# A minibinder for a Geodia barretti Orf172-domain protein

How does a small helical protein grip a surface that mixes short, greasy side chains with hydroxyls, amides and exposed backbone? It has to cover the nonpolar atoms without leaving buried polar groups short of partners. That was the problem posed by this site on the Bacteriophage T5 Orf172 DNA-binding domain-containing protein from Geodia barretti. Every structure and outcome here was computed, and none was checked at the bench.

Target sequence: MAKFVGKTLEEIAALPVFPEPEETDGGTVSAGGPGYVYFITESGHTSYFKVGRTVNPKIRAGNLQTGNPRELTMQAIEVPQMKVEDRLKEAMAAKYNRANGGKEWFSGNVAEAYNLFLAIVNAA

Starting binder, 68 residues: SSLSAAEVALFGTEEEFIEVMRINIDLFRRGENGEKLTPEDVEPYIKKFPKFRRMFYMQIEFINALMQ

This is the structural model for those sequences.
């Protein structure tokens, strides 16, 4: 079974905060429904990772684990618009090569890639 | 090689991005060395970079899961 770390929008909102920053911009119109984006890699330290979207991250993690003999670890984060995945894939493709001839996995520094994943998700 | 203009806008200044990346690498190194990271470990970083609060919490949770 893949290791799963996941947060709903409510759990994200409940994380501790410093004094709230002043609001400086207008609202954003949501174009899609909520769902999850995810970052998945092999447990331990590896050079391979994948990003994606799903409405059911535990099922998606199980499906990916079935095809991989090494244990996987997934971080899934609920987002208001699953189209955030487009930004994630674009950013990863700009910085990292695809594994094995263009499959959906990328090759590179997992720590750096995860930081980019979090940055994009938290700006959404 | 360099951040895109969109990535710079997301992180704020390039200096903030560079420091946040260094913090992230340090946290990963500590996890690789067997340390279990706690919210207290990132509290000083959250105080300095409140924009990245959620990122720091999610980062330590993932590192702990990844390295166990």
């Amino acid at each position: 079974m893949a290791k799963f770390v996941g947060k709903t929008l409510e759990e994200i909102a409940a994380l501790p905060v410093f004094p709230e920053p002043e609001e400086t911009d207008g609202g954003t119109v949501s174009a899609g429904g909520p769902g999850y984006v995810y970052f998945i890699t092999e447990s331990g330290h590896t050079s391979y990772f994948k990003v994606g979207r799903t409405v059911n991250p535990k099922i998606r993690a199980g499906n990916l684990q079935t095809g991989n003999p090494r244990e996987l670890t997934m971080q899934a984060i609920e987002v208001p618009q699953m189209k955030v995945e487009d930004r994630l894939k674009e950013a990863m493709a700009a910085k990292y090569n695809r594994a094995n001839g263009g499959k959906e996995w990328f090759s590179g520094n997992v720590a750096e890639a995860y930081n980019l994943f979090l940055a994009i998700v938290n700006a959404a | 090689s360099s951040l895109s203009a969109a990535e710079v806008a997301l992180f704020g200044t390039e200096e903030e991005f560079i420091e946040v990346m260094r913090i992230n690498i340090d946290l990963f190194r500590r996890g690789e060395n067997g340390e279990k990271l706690t919210p207290e470990d990132v509290e000083p970083y959250i105080k300095k970079f409140p924009k990245f609060r959620r990122m720091f919490y999610m980062q330590i949770e993932f590192i702990n899961a990844l390295m166990q």

In the starting model, binder helices 1 and 2 lay against the target helix running through A111, N115 and A119. Binder helix 4 crossed the target's strands and ended beside its G44 loop. Each mutant was made from the best design so far, the baseline, and compared with it.

## The tip of helix 4 and the surrounding contacts

The first substitution was M67F, where the binder's methionine rested on target G44. Once it was introduced, the binder was predicted to become much tighter, and this mutant became the baseline. F67 still lay on G44, but the pose shifted, bringing binder S2 and L3 onto target L116 and giving S2 a backbone hydrogen bond to target R87. A flat ring may suit the exposed backbone of a glycine, although the distant contacts could matter as much.

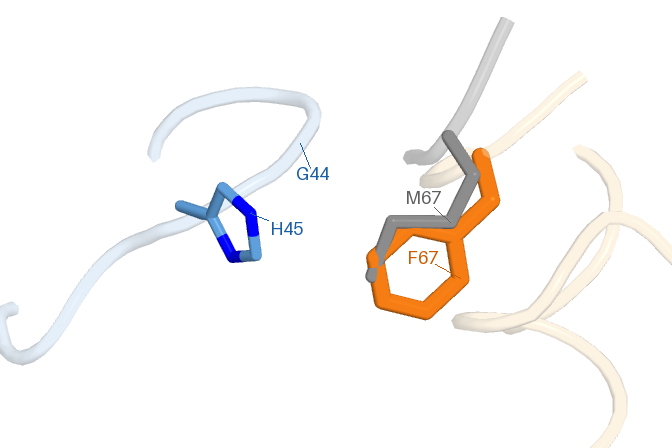
M67F beside target G44 and H45, with the old side chain gray, the new one orange and target residues blue, as in all close-ups. The close-ups each come from a single predicted structure, whose polar contacts are dashed; the text goes by what most predictions agree on, which may be fewer bonds.

P39W and K47L changed binder helix 3, where P39 grazed target F18 and K47 leaned on it. The binder bearing both was predicted to engage the target far less tightly than the baseline. Neither new residue held a steady contact, and the N-terminal contacts with target R87 and L116 disappeared. Replacing proline with a bulky ring may have disturbed the binder's own helices.

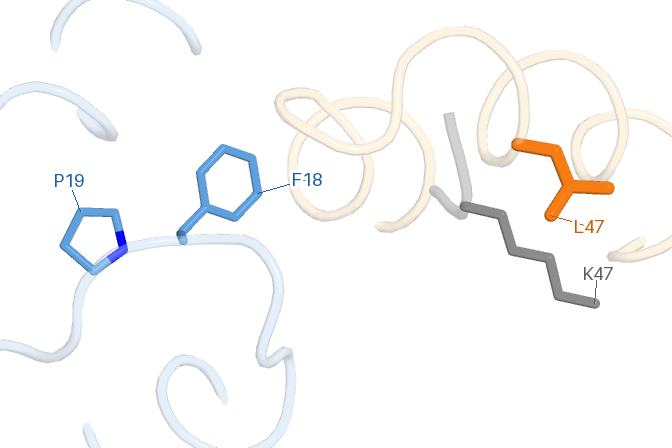
K47L near target F18 and P19.

Next came F28I and E61K. Binder F28 touched target A111, while E61 lay against target V5 and formed a salt bridge with K7. With this pair, predicted engagement was severely impaired, and no reliable pose emerged. Putting lysine opposite lysine was the obvious suspect, though the lost ring could also have contributed.

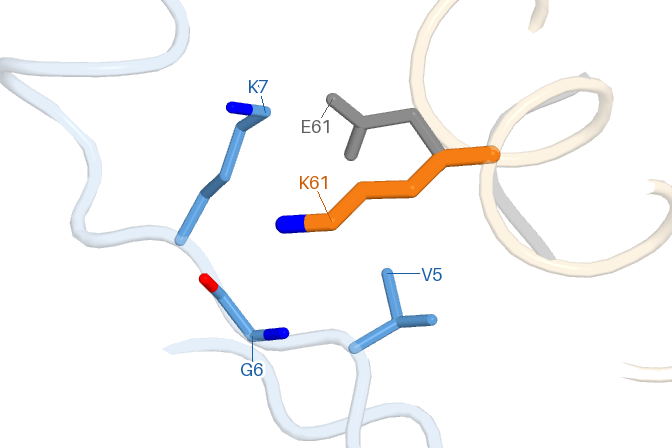
E61K laid onto the earlier pose, with target V5, G6 and K7.

F11L and F67K replaced binder rings that covered target A119, N122 and A123, and target G44, respectively. Given these substitutions, predicted binding dropped. L11 kept the same partners, whereas K67 left G44 and only brushed target K3. That pointed toward position 67, where a flexible, charged chain would make a poor cover for glycine.

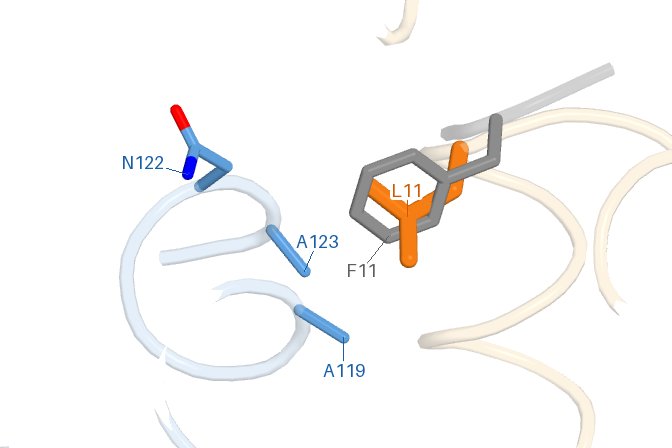
F11L against target A119, N122 and A123.

## Helix 4 and the target's strands

R54K shortened a binder arginine that touched target I12 and hydrogen-bonded to N122. After this substitution, the model showed a large loss in affinity relative to the baseline. K54 found no lasting partner, the pose moved, and the N terminus let go of target R87 and L116. Charge alone was evidently insufficient; arginine's reach and broad hydrogen-bonding head probably mattered in this pose.

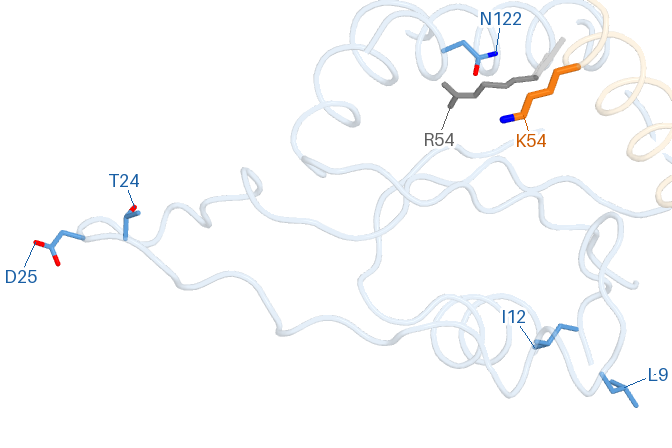
R54K among target L9, I12, T24, D25 and N122.

Binder F62 sat among target F39, T41, T73, Q75 and Y114, and was changed by F62M. The binder was now predicted to bind much less readily, with no dependable pose. Methionine is hydrophobic too, but presumably could not fill this hollow as a rigid ring did.

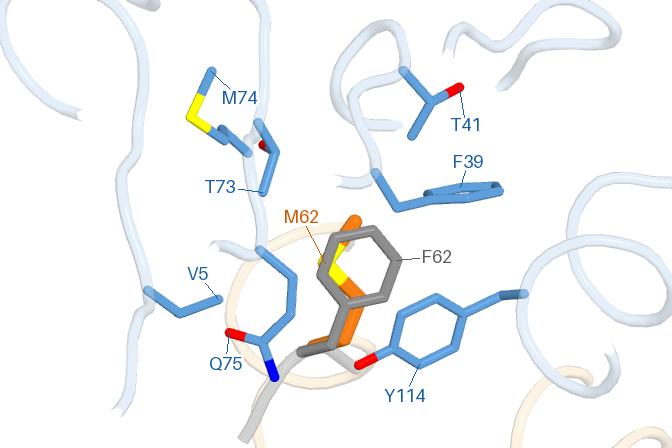
F62M laid near target F39, T41, T73, Q75 and Y114.

I25T and F62Y added hydroxyls at that same hollow and at binder I25, which touched target A111 and E112. Once they were introduced, predicted binding became far weaker. Y62 stayed in the hollow and hydrogen-bonded to target T41, but T25 lost its hold and the pose shifted. The new bond apparently did not repay the lost packing or the cost of burying a hydroxyl.

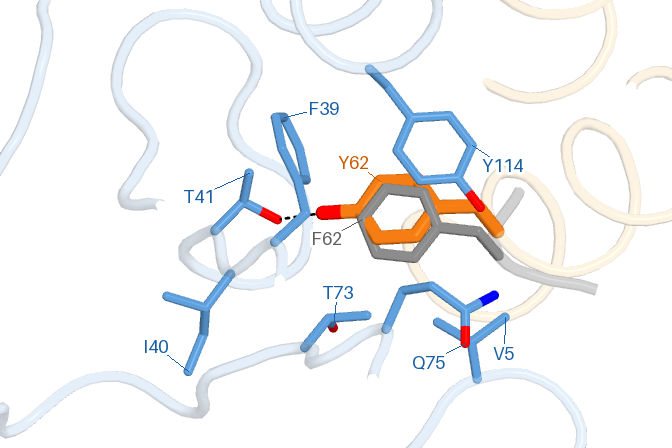
F62Y with target F39, T41, T73, Q75 and Y114.

## The G44 loop and the target helix

M21L altered a binder residue that packed against target N115 and shared a backbone hydrogen bond with it. Its companion, L66S, altered one that touched target S43 and bonded backbone to backbone with G44. The binder bearing both was expected to engage less tightly than the baseline. L21 touched target E112 and N115 without the hydrogen bond, while S66 kept the G44 bond but traded S43 for T73. The pose shifted, and serine may have been too small to support the loop.

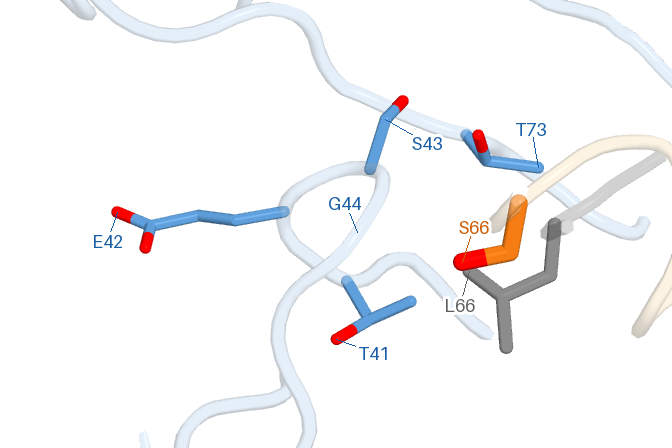
L66S beside target T41, E42, S43, G44 and T73.

Q59N and L66H revisited that loop contact and shortened binder Q59, which lay on target Y114 and L118. On taking on this pair, the binder's predicted engagement was enhanced, and the mutant became the baseline. N59 hydrogen-bonded to target N115. H66 kept the backbone link, packed against target T41, S43 and G44, and added hydrogen bonds to the backbone of G44 and H45. Histidine plausibly offered the loop both a ring and a polar partner, but either substitution could have supplied the gain.

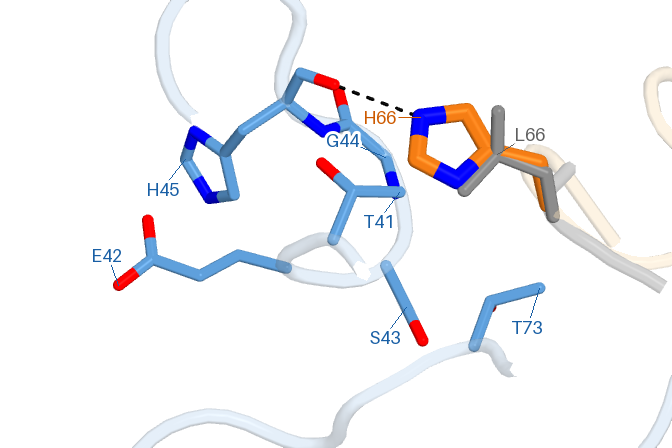
L66H with target T41, S43, G44 and H45.

The next mutant combined L3D and M58Q. Binder L3 covered target L116, A119 and I120, while M58 touched I77 and L118 and shared a backbone hydrogen bond with Y114. Predicted binding fell steeply. The binder adopted a different pose in which neither new residue made steady contact. A carboxylate seemed especially ill suited to the greasy patch under L3.

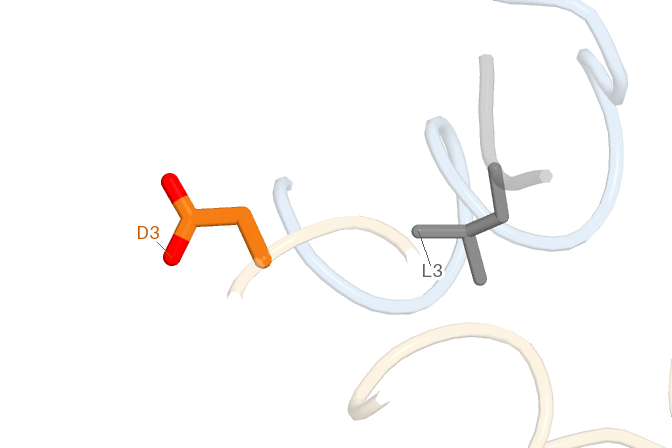
L3D, with the old binder laid onto the new pose and no target residue near enough to draw.

M58Q was then paired with L10K, replacing a binder leucine that touched target A123. After these substitutions, the model showed a gain in affinity, and both were carried forward. K10 still lay on A123 and now hydrogen-bonded to its backbone. Q58 retained target Y114 and L118 and added a hydrogen bond to N122. Both seemed to combine packing with a polar tip, so the credit could not be divided. Glutamine's acceptance here implicated L3D in the previous loss.

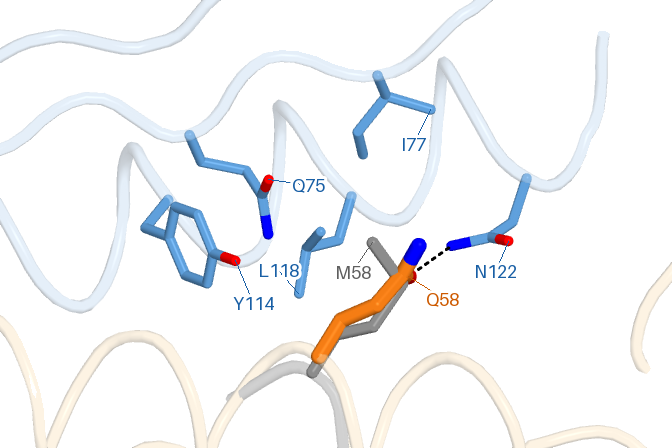
M58Q among target Q75, I77, Y114, L118 and N122.

## Around Y114

E32D changed a binder residue with no steady target contact, and accompanied F62Y, whose original ring now touched target V5, F39, T41, T73 and Y114. The resulting binder was predicted to bind far less readily and had no credible pose. Tyrosine had now featured in two large losses, suggesting that the hollow disliked its hydroxyl, although it was never tested alone.

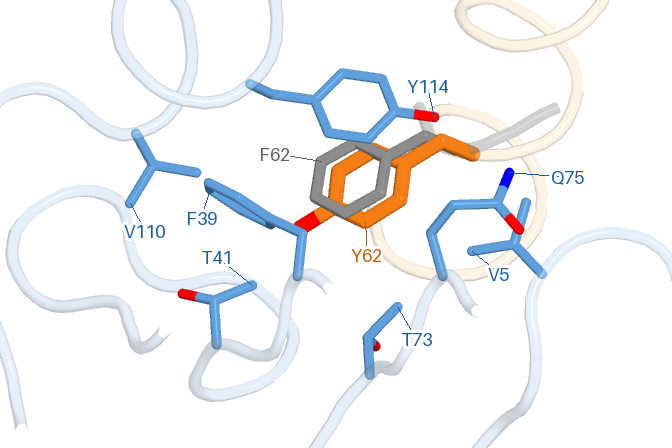
F62Y laid onto the earlier pose, with target V5, F39, T41, T73 and Y114.

F28M replaced the binder ring lying on target V110 and A111. Once it was introduced, the binder was predicted to be neither tighter nor weaker, and the baseline was kept. M28 touched target A111 and Y114, so a long, flexible hydrophobic chain appeared to serve as well as a ring here.

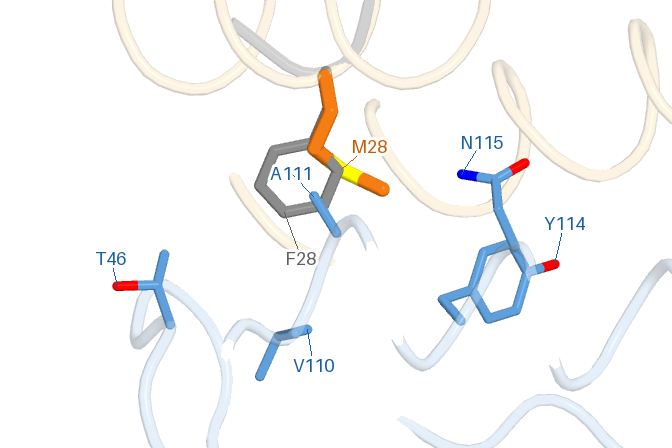
F28M near target V110, A111, Y114 and N115.

F62H placed a different ring in the hollow between target F39 and Y114. The binder bearing it was predicted to engage far less tightly, and no trustworthy pose was found. A smaller, polar ring probably filled the space poorly and cost more to strip of water.

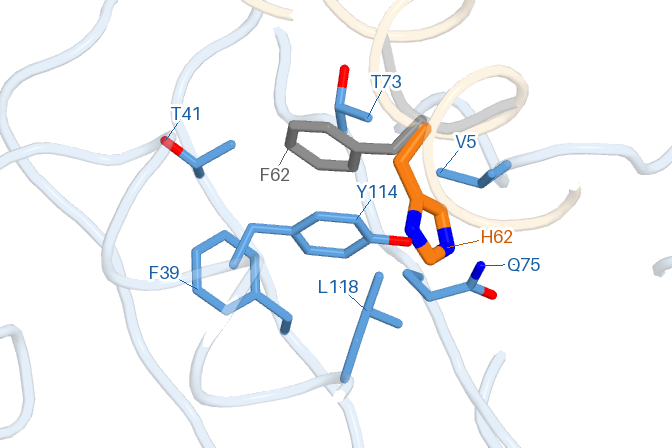
F62H laid onto the earlier pose, with target F39, T41, T73 and Y114.

Q58V and H66R removed the binder glutamine contacting target Y114, L118 and N122, and the histidine on target S43 and G44. With these, predicted engagement was impaired. R66 reached widely, hydrogen-bonding to the backbone of target E42, G44 and T46, but V58 gave up glutamine's partners for target F4 and Q75. The richer loop network may not have offset a short, branched residue at 58.

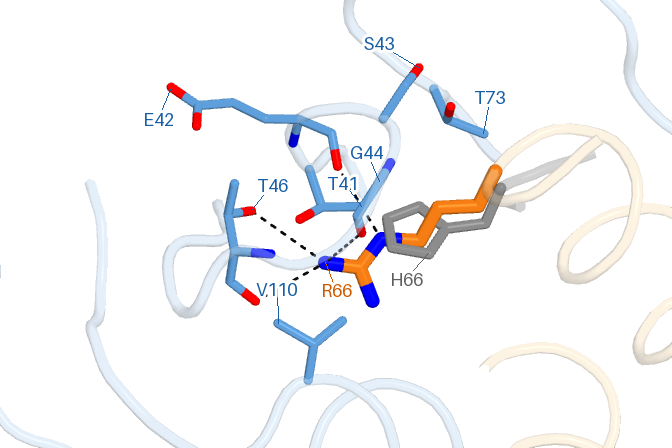
H66R with target E42, S43, G44, T46 and T73.

F17Y and Q58R changed the same glutamine and a binder ring resting on target A119. Predicted binding dropped sharply, leaving no convincing pose. Arginine may have been too bulky beside target L118, or the tyrosine hydroxyl may have lacked a partner.

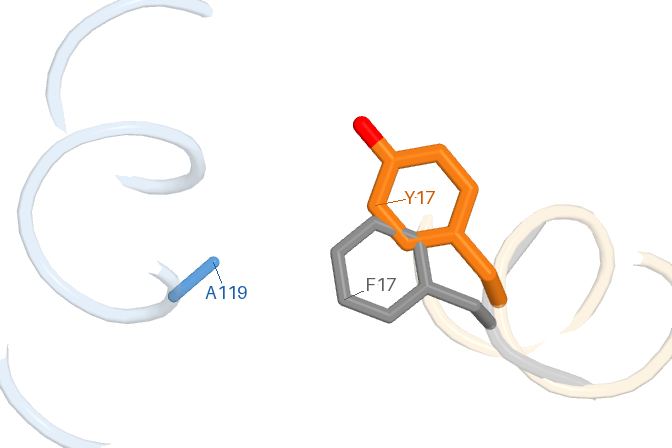
F17Y laid onto the earlier pose beside target A119.

## The binder's N terminus

E7R reversed the charge of a binder residue that formed a salt bridge with target R87 and touched A123. After it, the model showed a large loss in affinity. R7 touched target A119 instead, and binder S2 also lost its bond to R87. Repulsion between the arginines was the likely cause.

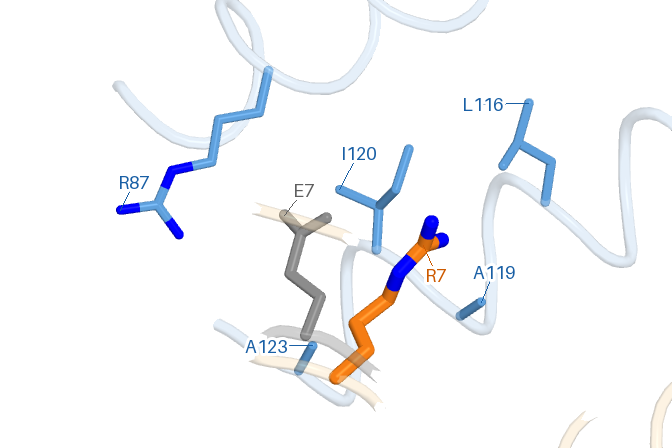
E7R with target R87, L116, A119, I120 and A123.

S4L replaced a binder serine that just brushed target R87, and was combined with F62M in the hollow beside target Y114. This binder was predicted to bind much less readily. L4 reached target L116 and I120, but binder L3 lost I120 and S2 lost R87. M62 stayed near target F39 and Y114 while leaving V5, T41 and T73, again suggesting an imperfect fit.

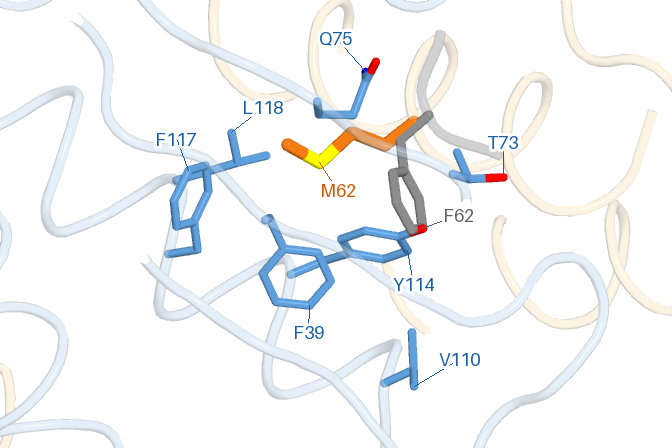
F62M among target F39, T73, Q75, Y114 and L118.

## The whole interface

The best design carried L10K, M58Q, Q59N, L66H and M67F. Its modelled interface was confident, and it was predicted to bind far better than the start.

Final binder: SSLSAAEVAKFGTEEEFIEVMRINIDLFRRGENGEKLTPEDVEPYIKKFPKFRRMFYQNIEFINAHFQ

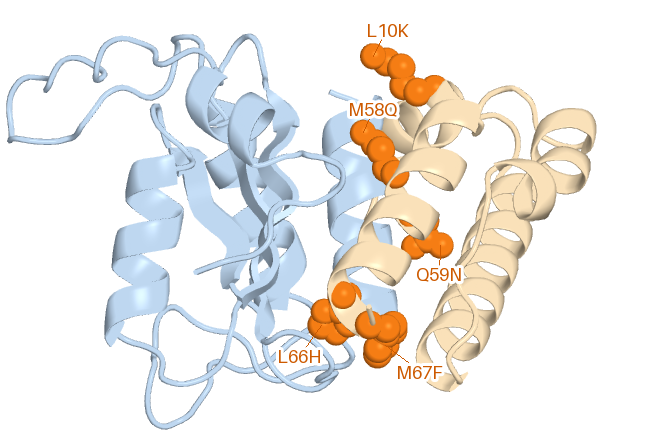
The final complex, with the target pale blue, the binder pale orange and side chains that differ from the start as orange spheres.

The predictions favored phenylalanine at binder position 62, against target F39, T41, T73 and Y114; every mutant with methionine, tyrosine or histidine there fared far worse. At the target's G44 loop they favored phenylalanine at 67 and, alongside N59, histidine at 66.

Along the target helix, they favored nonpolar cover from binder L3, F11, F17, I25 and F28, with methionine an equal alternative at 28. Polar side chains suited places where they had partners: binder E7 with target R87, K10 with the A123 backbone and Q58 with N122. Binder R54 seemed worth keeping too, although it had no steady contact in the final model.

The changes to avoid were a positive charge facing target R87 and, less certainly, one facing target K7 or a negative charge at binder position 3. Extra hydrogen bonds brought no predicted gain when they came with the loss of well-fitted packing.